Designing a minibinder against phosphohistidine phosphatase SixA

The target was phosphohistidine phosphatase SixA from Actinomycetota.

Target sequence: MVKNLILIRHGKAEPGSLDQLDEERRLTHQGLDALRAPTGFARGVSLMDDSEREHAQVWVSPAVRTHQTAQALLHVIGERPLVDKGCLWEQDSVAFLDELEQSDAQTVIAVGHIPFMNDMVELLSGACIGFKPGAMAKLSLSDPLQPGCADLSWFVQGPKA

Starting binder sequence: QEEKEEKFDLFVNGKIYSVKMLIADGTVAVKVTPPYKKIIEIITKFYKSDDYLDKIIEEAKKL

A model of the two together, with the target as the first chain:
């Protein structure tokens, strides 16, 4: 059962254009640099327990910007498989909670989009927190998974890009 | 540019909450032990103020 959930909004991305599919939008150079800076992911990872950092599974929305964001995170926590989750792309809360219930992991890091990240923190914990690009929030989950089942343990606002 | 670290306790409704804040570049990281979402909300709202510690303490008294 997942006990620790870390939610991450992807870093600052390029604006969309008519010539580009939305899932192909990339992080800006500045957005990626901000995640790599000391005030980026290194700060948030410093708040994780060693066990969380060592054993976390990384779920990622199947978009370029969320994968770029996840790769920047892996430079800090160490290489491991990235698991594509369509529910993060679709921002499907019911499907996401089902995935959490079916998982054998104790710690999941999920890299996705707003409004889903804001909504999930509020649904699980009641906290009203706005994610800027690259923000991270840690929820401590209680069984069973349902509205209000989580405590918001820490929050890292996204770095300036 | 330089990161500022703040560690302090808040006393709220008979309980002590230990707060760790890291502030740099107009952004914040906050951990509250034991967890208390209202303290995190207050901190994320007021950390940019020049007198943020005083404002955080003032708002925490309202809890």
């Amino acid at each position: 059962m997942v006990k620790n959930l870390i939610l991450i909004r992807h870093g600052k991305a390029e604006p969309g254009s008519l010539d580009q599919l939305d899932e192909e939008r990339r992080l800006t150079h500045q957005g990626l640099d901000a995640l790599r800076a000391p005030t980026g992911f290194a700060r948030g990872v410093s708040l994780m327990d060693d066990s969380e950092r060592e054993h976390a599974q990384v779920w990622v929305s199947p978009a370029v910007r969320t994968h770029q964001t996840a790769q920047a995170l892996l430079h800090v926590i160490g290489e491991r498989p990235l698991v594509d989750k369509g529910c993060l792309w679709e921002q499907d809360s019911v499907a996401f909670l089902d995935e959490l219930e079916q998982s054998d992991a104790q710690t999941v890091i999920a890299v996705g989009h707003i409004p889903f990240m804001n909504d999930m923190v509020e649904l699980l914990s009641g906290a009203c927190i706005g994610f800027k690009p690259g923000a991270m929030a840690k929820l401590s989950l209680s069984d069973p998974l349902q509205p209000g089942c989580a405590d918001l343990s820490w929050f890292v606002q996204g770095p300036k890009a | 540019q330089e990161e500022k670290e703040e560690k302090f306790d808040l006393f709220v409704n008979g309980k002590i909450y230990s707060v760790k804040m890291l502030i740099a570049d107009g952004t914040v990281a906050v951990k509250v032990t034991p967890p208390y979402k209202k303290i995190i909300e207050i901190i994320t709202k007021f950390y940019k103020s020049d007198d943020y510690l005083d404002k955080i303490i003032e708002e925490a008294k309202k809890l």

All structures and binding outcomes here were computed, not measured by experiment.

Trial 1. P35L was far inferior by the score to the starting design, which remained the reference. The binder's Pro35, in a loop after its third strand, had rested against the target's Asp151 and Ser153, whereas the leucine variant could not be docked with confidence. Proline restricts the backbone, so the mutation may have loosened a loop shape that suited this surface.

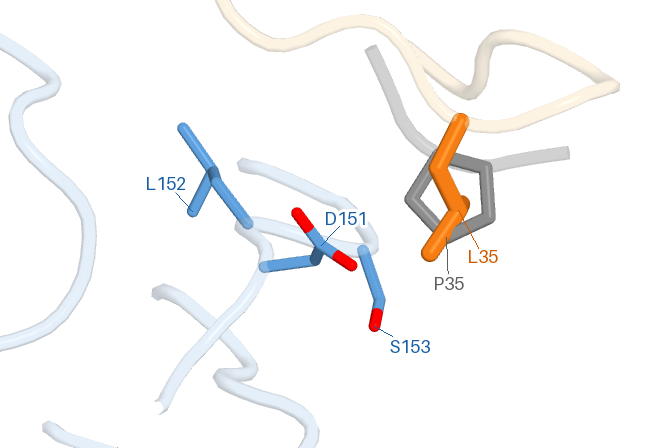
P35L near the target's Asp151, Leu152 and Ser153, with the old side chain gray, the new one orange and target residues blue. Each close-up shows one of several predicted models, with close polar atoms joined by dashes; the text goes by what most predictions agree on, which may be fewer bonds.

Trial 2. A29V and V32S together gave what was expected to be a much weaker binder. Both positions lay on the binder's third strand, where Ala29 had touched the target's Arg43 and Val156, and Val32 had formed a backbone hydrogen bond with the target's Ser153. No reliable complex emerged. Added bulk at 29 or serine's lower preference for strands at 32 could have been responsible.

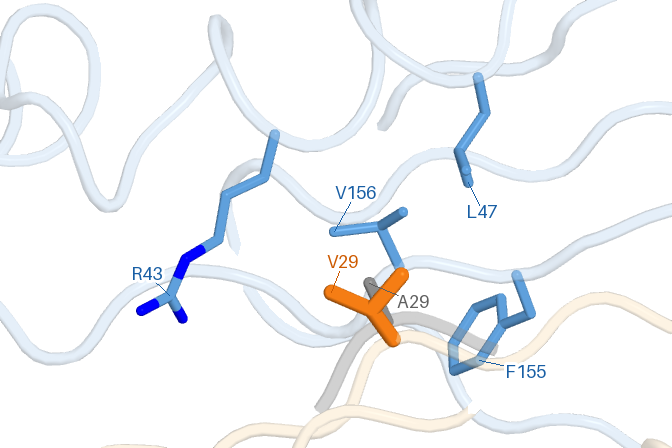
A29V among the target's Arg43, Leu47, Phe155 and Val156.

Trial 3. V30Y was greatly inferior by the score. The binder's Val30, midway along the third strand, had paired its backbone with that of the target's Phe155; with tyrosine, the binder's placement became uncertain. Any residue but proline can supply such backbone bonds, so the trouble probably lay in accommodating the larger side chain.

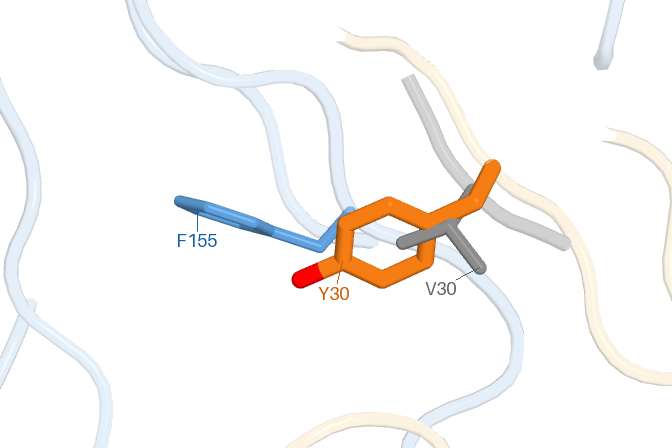
V30Y beside the target's Phe155.

Trial 4. With V30F, the design was expected to be a far weaker binder. The binder's Phe30 kept the backbone bond to the target's Phe155 and also pressed against that residue. Elsewhere, the binder's Leu22 gained a backbone hydrogen bond to the target's Arg43, but its Ile40 lost contact with Trp154, and its Thr27 traded hydrogen bonds to the Gln157 and Gly158 backbone for packing against Gly158 and Pro159. The ring seemed to gain a local contact at the expense of the surrounding fit.

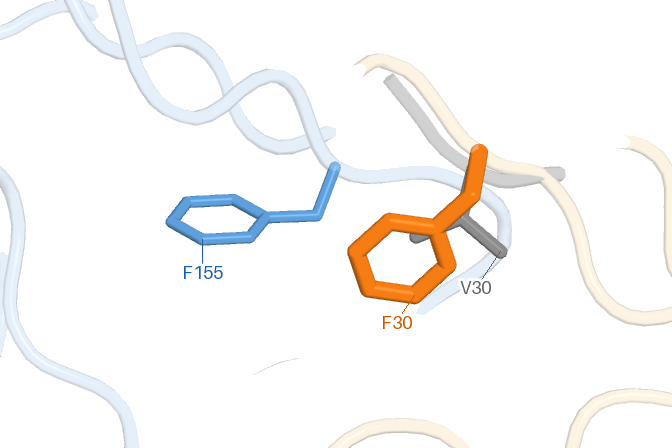
V30F beside the target's Phe155.

Trial 5. The pair V32F and E41Q proved far inferior by the score. The binder's Phe32 preserved the backbone bond with the target's Ser153. In the binder's first helix, however, Glu41 had hydrogen-bonded to the backbone of the target's Cys128, which Gln41 only grazed. The binder's Val28 gained packing against Gln157, but Glu3 lost its salt bridge to the target's Arg43 and Thr27 lost its bonds to Gln157 and Gly158. Neither mutation could be blamed individually.

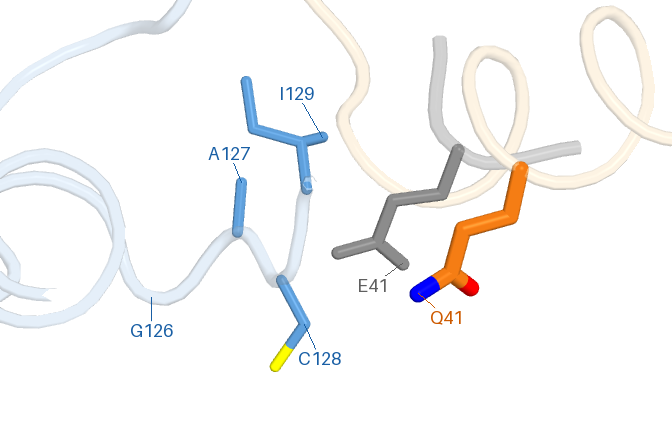
E41Q near the target's Gly126, Ala127, Cys128 and Ile129.

Trial 6. A24G with E41L was superior by the score and became the reference. In the binder's second strand, Ala24 had only brushed the target's Thr39 and Arg43, while Gly24 made a backbone hydrogen bond to Arg43. Leu41 gave up the bond to Cys128 and lay against the target's Ala127 and Ile129, nonpolar residues that plausibly suited leucine better than glutamate.

The changes spread further. The binder's Lys31 gained a salt bridge with Asp49, Tyr36 a backbone bond with Leu152, and Lys37 contact with Ser125. Its Lys48 no longer sat near the target's like-charged Lys132, although Thr27 lost its bonds to Gln157 and Gly158. The credit belonged to the two mutations jointly.

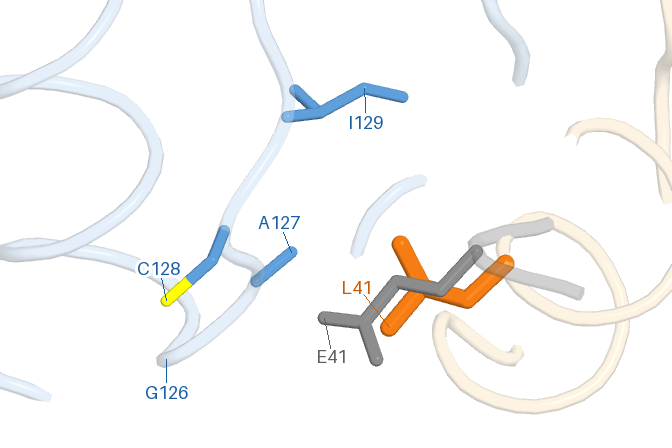
E41L near the target's Gly126, Ala127, Cys128 and Ile129.

Trial 7. A29R plus Y36F was expected to be a much weaker binder than the new reference. The binder's Ala29 had nestled against the target's Arg43 and Val156, and its loop residue Tyr36 had bonded to Leu152 through the backbone. The variant had no dependable binding position. A long, positive side chain beside the target's Arg43 was the likelier cause, since Y36F removed only a hydroxyl, but this trial alone could not separate them.

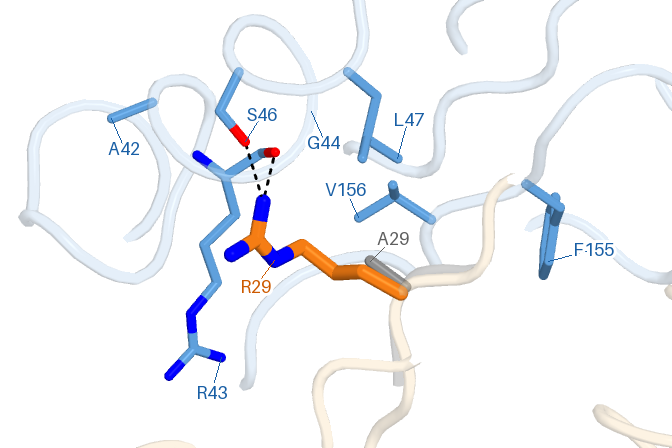
A29R among the target's Ala42, Arg43, Gly44, Ser46, Leu47, Phe155 and Val156.

Trial 8. E3W combined with Y36E came out far inferior by the score. The binder's Glu3, in the N-terminal loop, had formed a salt bridge with the target's Arg43, and Tyr36 had made the backbone bond to Leu152. The new complex was too uncertain to interpret. Tryptophan may have been too bulky, or replacing an aromatic ring with a charge may have unsettled the loop at 36.

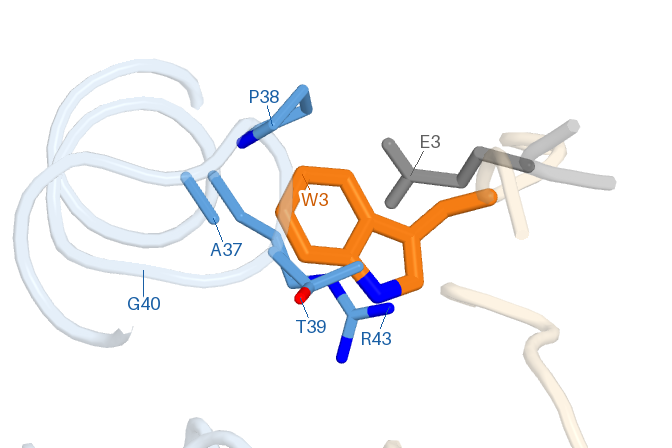
E3W overlaid on the reference pose, near the target's Ala37, Pro38, Thr39, Gly40 and Arg43.

Trial 9. V30W was expected to make a far weaker binder. Where the binder's Val30 had paired with the target's Phe155, tryptophan left no trustworthy complex. Like tyrosine and phenylalanine, it probably demanded more room than this position offered.

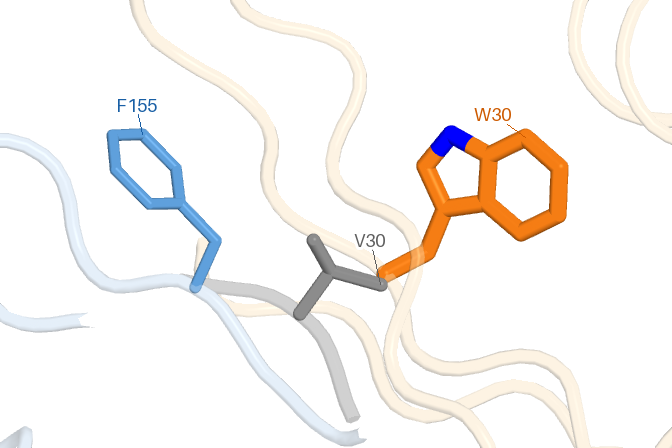
V30W overlaid on the reference pose, beside the target's Phe155.

Trial 10. By the score, A29S was greatly inferior. The binder's Ala29 had fitted against the target's Arg43 and Val156, yet adding one hydroxyl left the docking unresolved. Size alone seemed an insufficient explanation: a polar group enclosed without a hydrogen-bond partner is costly, so the site may also have needed a nonpolar surface.

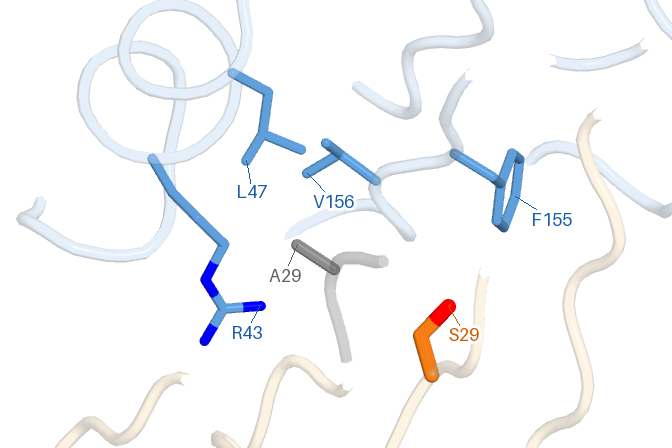
A29S overlaid on the reference pose, among the target's Arg43, Leu47, Phe155 and Val156.

Trial 11. A much weaker binder was expected from V30K. The pairing of the binder's Val30 with the target's Phe155 gave way to an uncertain arrangement. Lysine is flexible and charged, unlike the aromatics, but all four replacements were longer than valine and lacked its strand-favoring branch next to the backbone. A compact side chain seemed to be the common requirement.

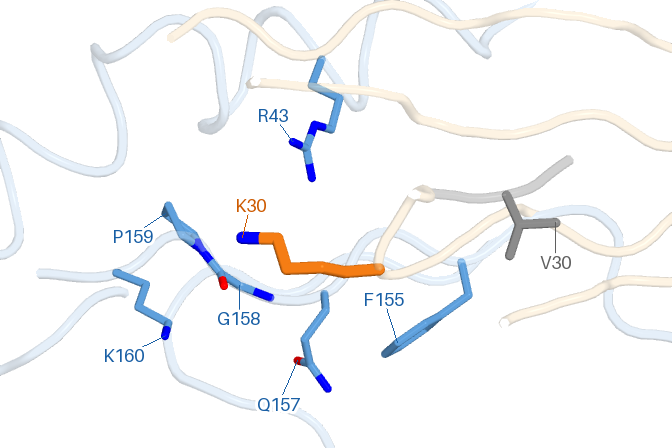
V30K overlaid on the reference pose, near the target's Arg43, Phe155, Gln157, Gly158, Pro159 and Lys160.

Trial 12. K31N together with P35L was far inferior by the score. The binder's Lys31, on the third strand, had lain along the target's Leu47 and Trp154, hydrogen-bonded to the Leu47 backbone and formed a salt bridge with Asp49. Its Pro35 had touched Asp151 and Ser153. No credible complex remained. Asparagine lacks lysine's reach and charge, but P35L had already been damaging alone in the starting design, so the cost of K31N was unclear.

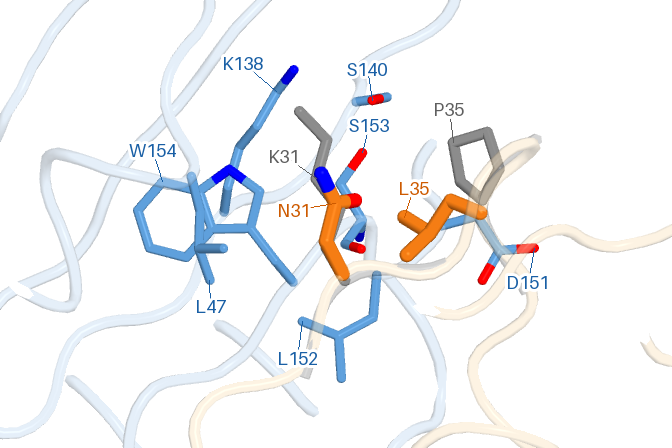
K31N and P35L overlaid on the reference pose, with the target's Leu47, Lys138, Ser140 and Asp151 through Trp154.

Trial 13. Y36F alone was about level by the score, and the reference was kept. The binder's Phe36 made the same backbone bond with the target's Leu152 as Tyr36 had, so the hydroxyl appeared dispensable. This pointed to A29R as the source of the loss in trial 7.

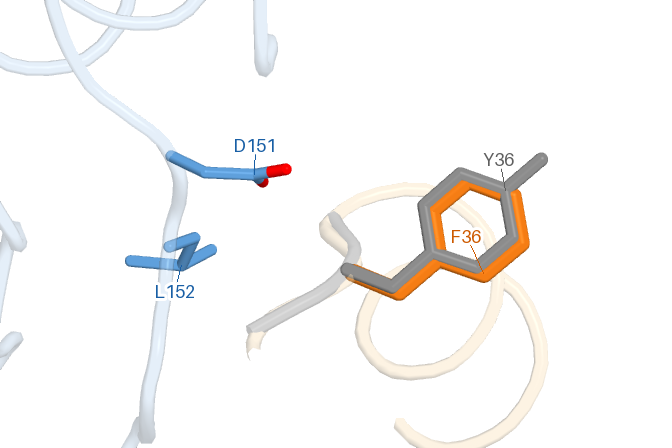
Y36F near the target's Asp151 and Leu152.

Trial 14. E3D and L22A yielded a design expected to be a weaker binder. The binder's Asp3 retained the salt bridge with the target's Arg43. On the second strand, though, Leu22 had leaned on Arg43 and Ala22 hardly reached it; the bond between the binder's Tyr36 and the target's Leu152 also disappeared. Reduced packing around the arginine was a plausible cause, although a cost from the shorter acid could not be excluded.

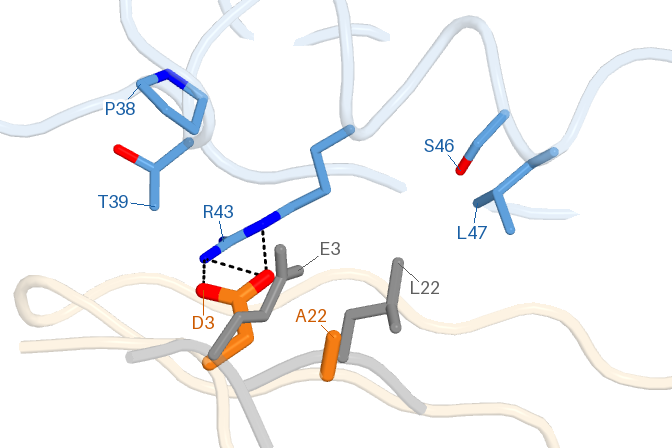
E3D and L22A near the target's Pro38, Thr39, Arg43, Ser46 and Leu47.

Trial 15. E3I was superior by the score and was carried forward as the reference. The binder's Ile3 gave up the salt bridge and instead settled against the target's Pro38, Thr39 and Arg43. The binder's Leu22 and Thr27 gained backbone hydrogen bonds to Arg43, while Gly24 lost its own. Exposed salt bridges often contribute little because water competes for both charges. A medium-sized nonpolar side chain apparently served this patch better, with backbone groups satisfying the arginine.

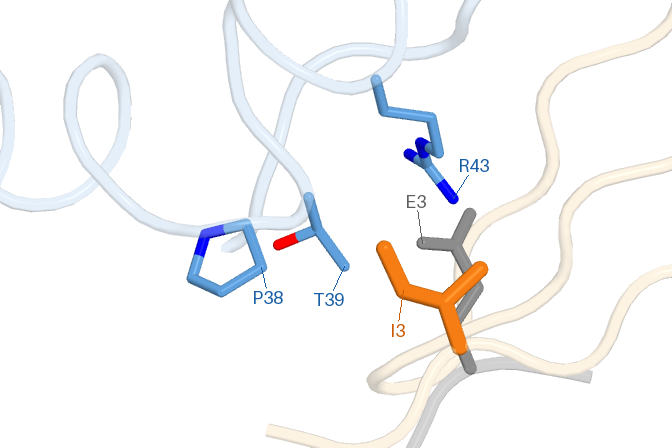
E3I near the target's Pro38, Thr39 and Arg43.

Trial 16. K61S left the design essentially unchanged by the score and was not adopted. Position 61 lay in the binder's second helix, and neither lysine nor serine made lasting contact with the target, which fitted the lack of effect.

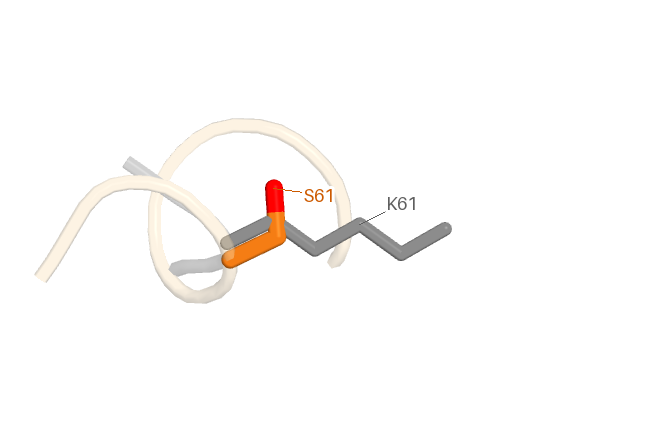
K61S, with no target residue close enough to be drawn.

Trial 17. K31R was expected to be a far weaker binder. The binder's Lys31 had engaged the target's Leu47, Trp154 and Asp49, but the arginine variant could not be placed reliably despite keeping the positive charge. Charge was evidently not enough. The site may have needed lysine's slender chain and small tip, which neither arginine nor asparagine reproduces.

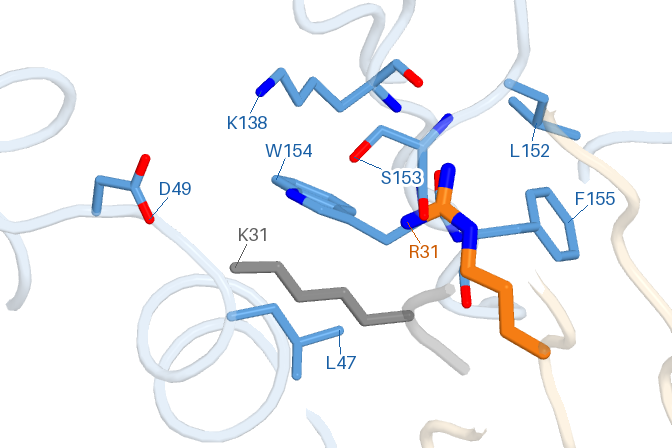
K31R overlaid on the reference pose, with the target's Leu47, Asp49, Lys138 and Leu152 through Phe155.

Trial 18. A29V on its own was greatly inferior by the score. The fit of the binder's Ala29 against the target's Arg43 and Val156 was replaced by an ill-defined complex, suggesting that this mutation could have accounted for trial 2 without V32S. Taken with serine and arginine, valine implied a tight, nonpolar space with room for little beyond a methyl group.

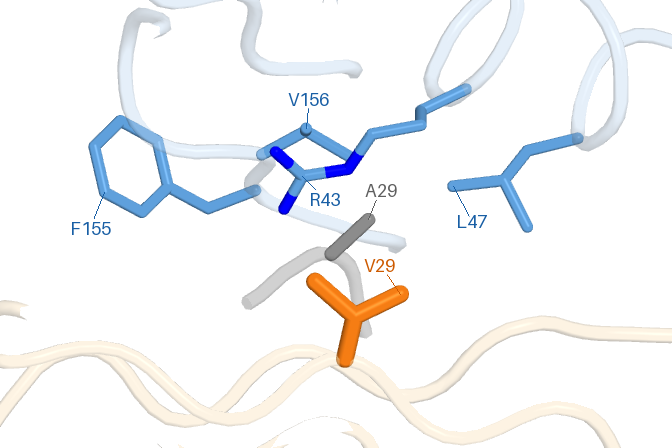
A29V among the target's Arg43, Leu47, Phe155 and Val156.

Trial 19. P35S paired with Y36N produced what was expected to be a much weaker binder. The binder's Pro35 had contacted the target's Asp151 and Ser153, and Tyr36 had bonded to the Leu152 backbone; the variant found no convincing position on the target. Losing proline's rigidity, the neighboring aromatic ring or both may have disrupted the loop.

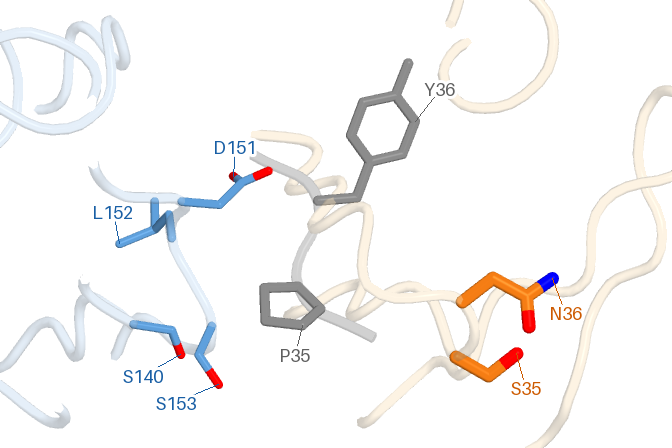
P35S and Y36N overlaid on the reference pose, near the target's Ser140, Asp151, Leu152 and Ser153.

The best design overall came from trial 15 and carried E3I, A24G and E41L. It was far superior to the starting design by the score, and its interface was predicted with confidence.

Final binder sequence: QEIKEEKFDLFVNGKIYSVKMLIGDGTVAVKVTPPYKKIILIITKFYKSDDYLDKIIEEAKKL

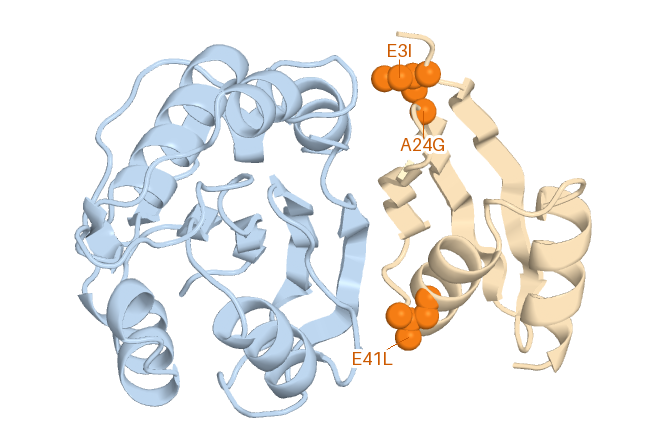
The whole final complex, with the target pale blue, the binder pale orange and the side chains that differ from the start as orange spheres.

The predictions favored a binder that paired a strand with the target's, through backbone bonds from Val28, Val30 and Val32 to the target's Gln157, Phe155 and Ser153, extended by Tyr36 to Leu152. Side chains here were tightly constrained: alanine at 29, compact valine at 30, and lysine at 31 to span the target's Leu47, Trp154 and Asp49. The following loop fared best with proline at 35 and either tyrosine or phenylalanine at 36. Valine at 32 was never changed alone.

On the flanks, the predictions favored nonpolar packing. Around the target's Arg43, this meant isoleucine at binder position 3 and probably leucine at 22, supported by backbone hydrogen bonds. Along the binder's first helix, Ile40 and Thr44 covered the target's Leu152 to Phe155, Lys37 met Ser125 to Ala127, and Leu41 touched Ile129, though Leu41 was tested only together with Gly24. The changes to avoid, by these predictions, were anything larger or more polar at 29, long or aromatic side chains at 30, replacing Pro35, and substituting Lys31, even with arginine.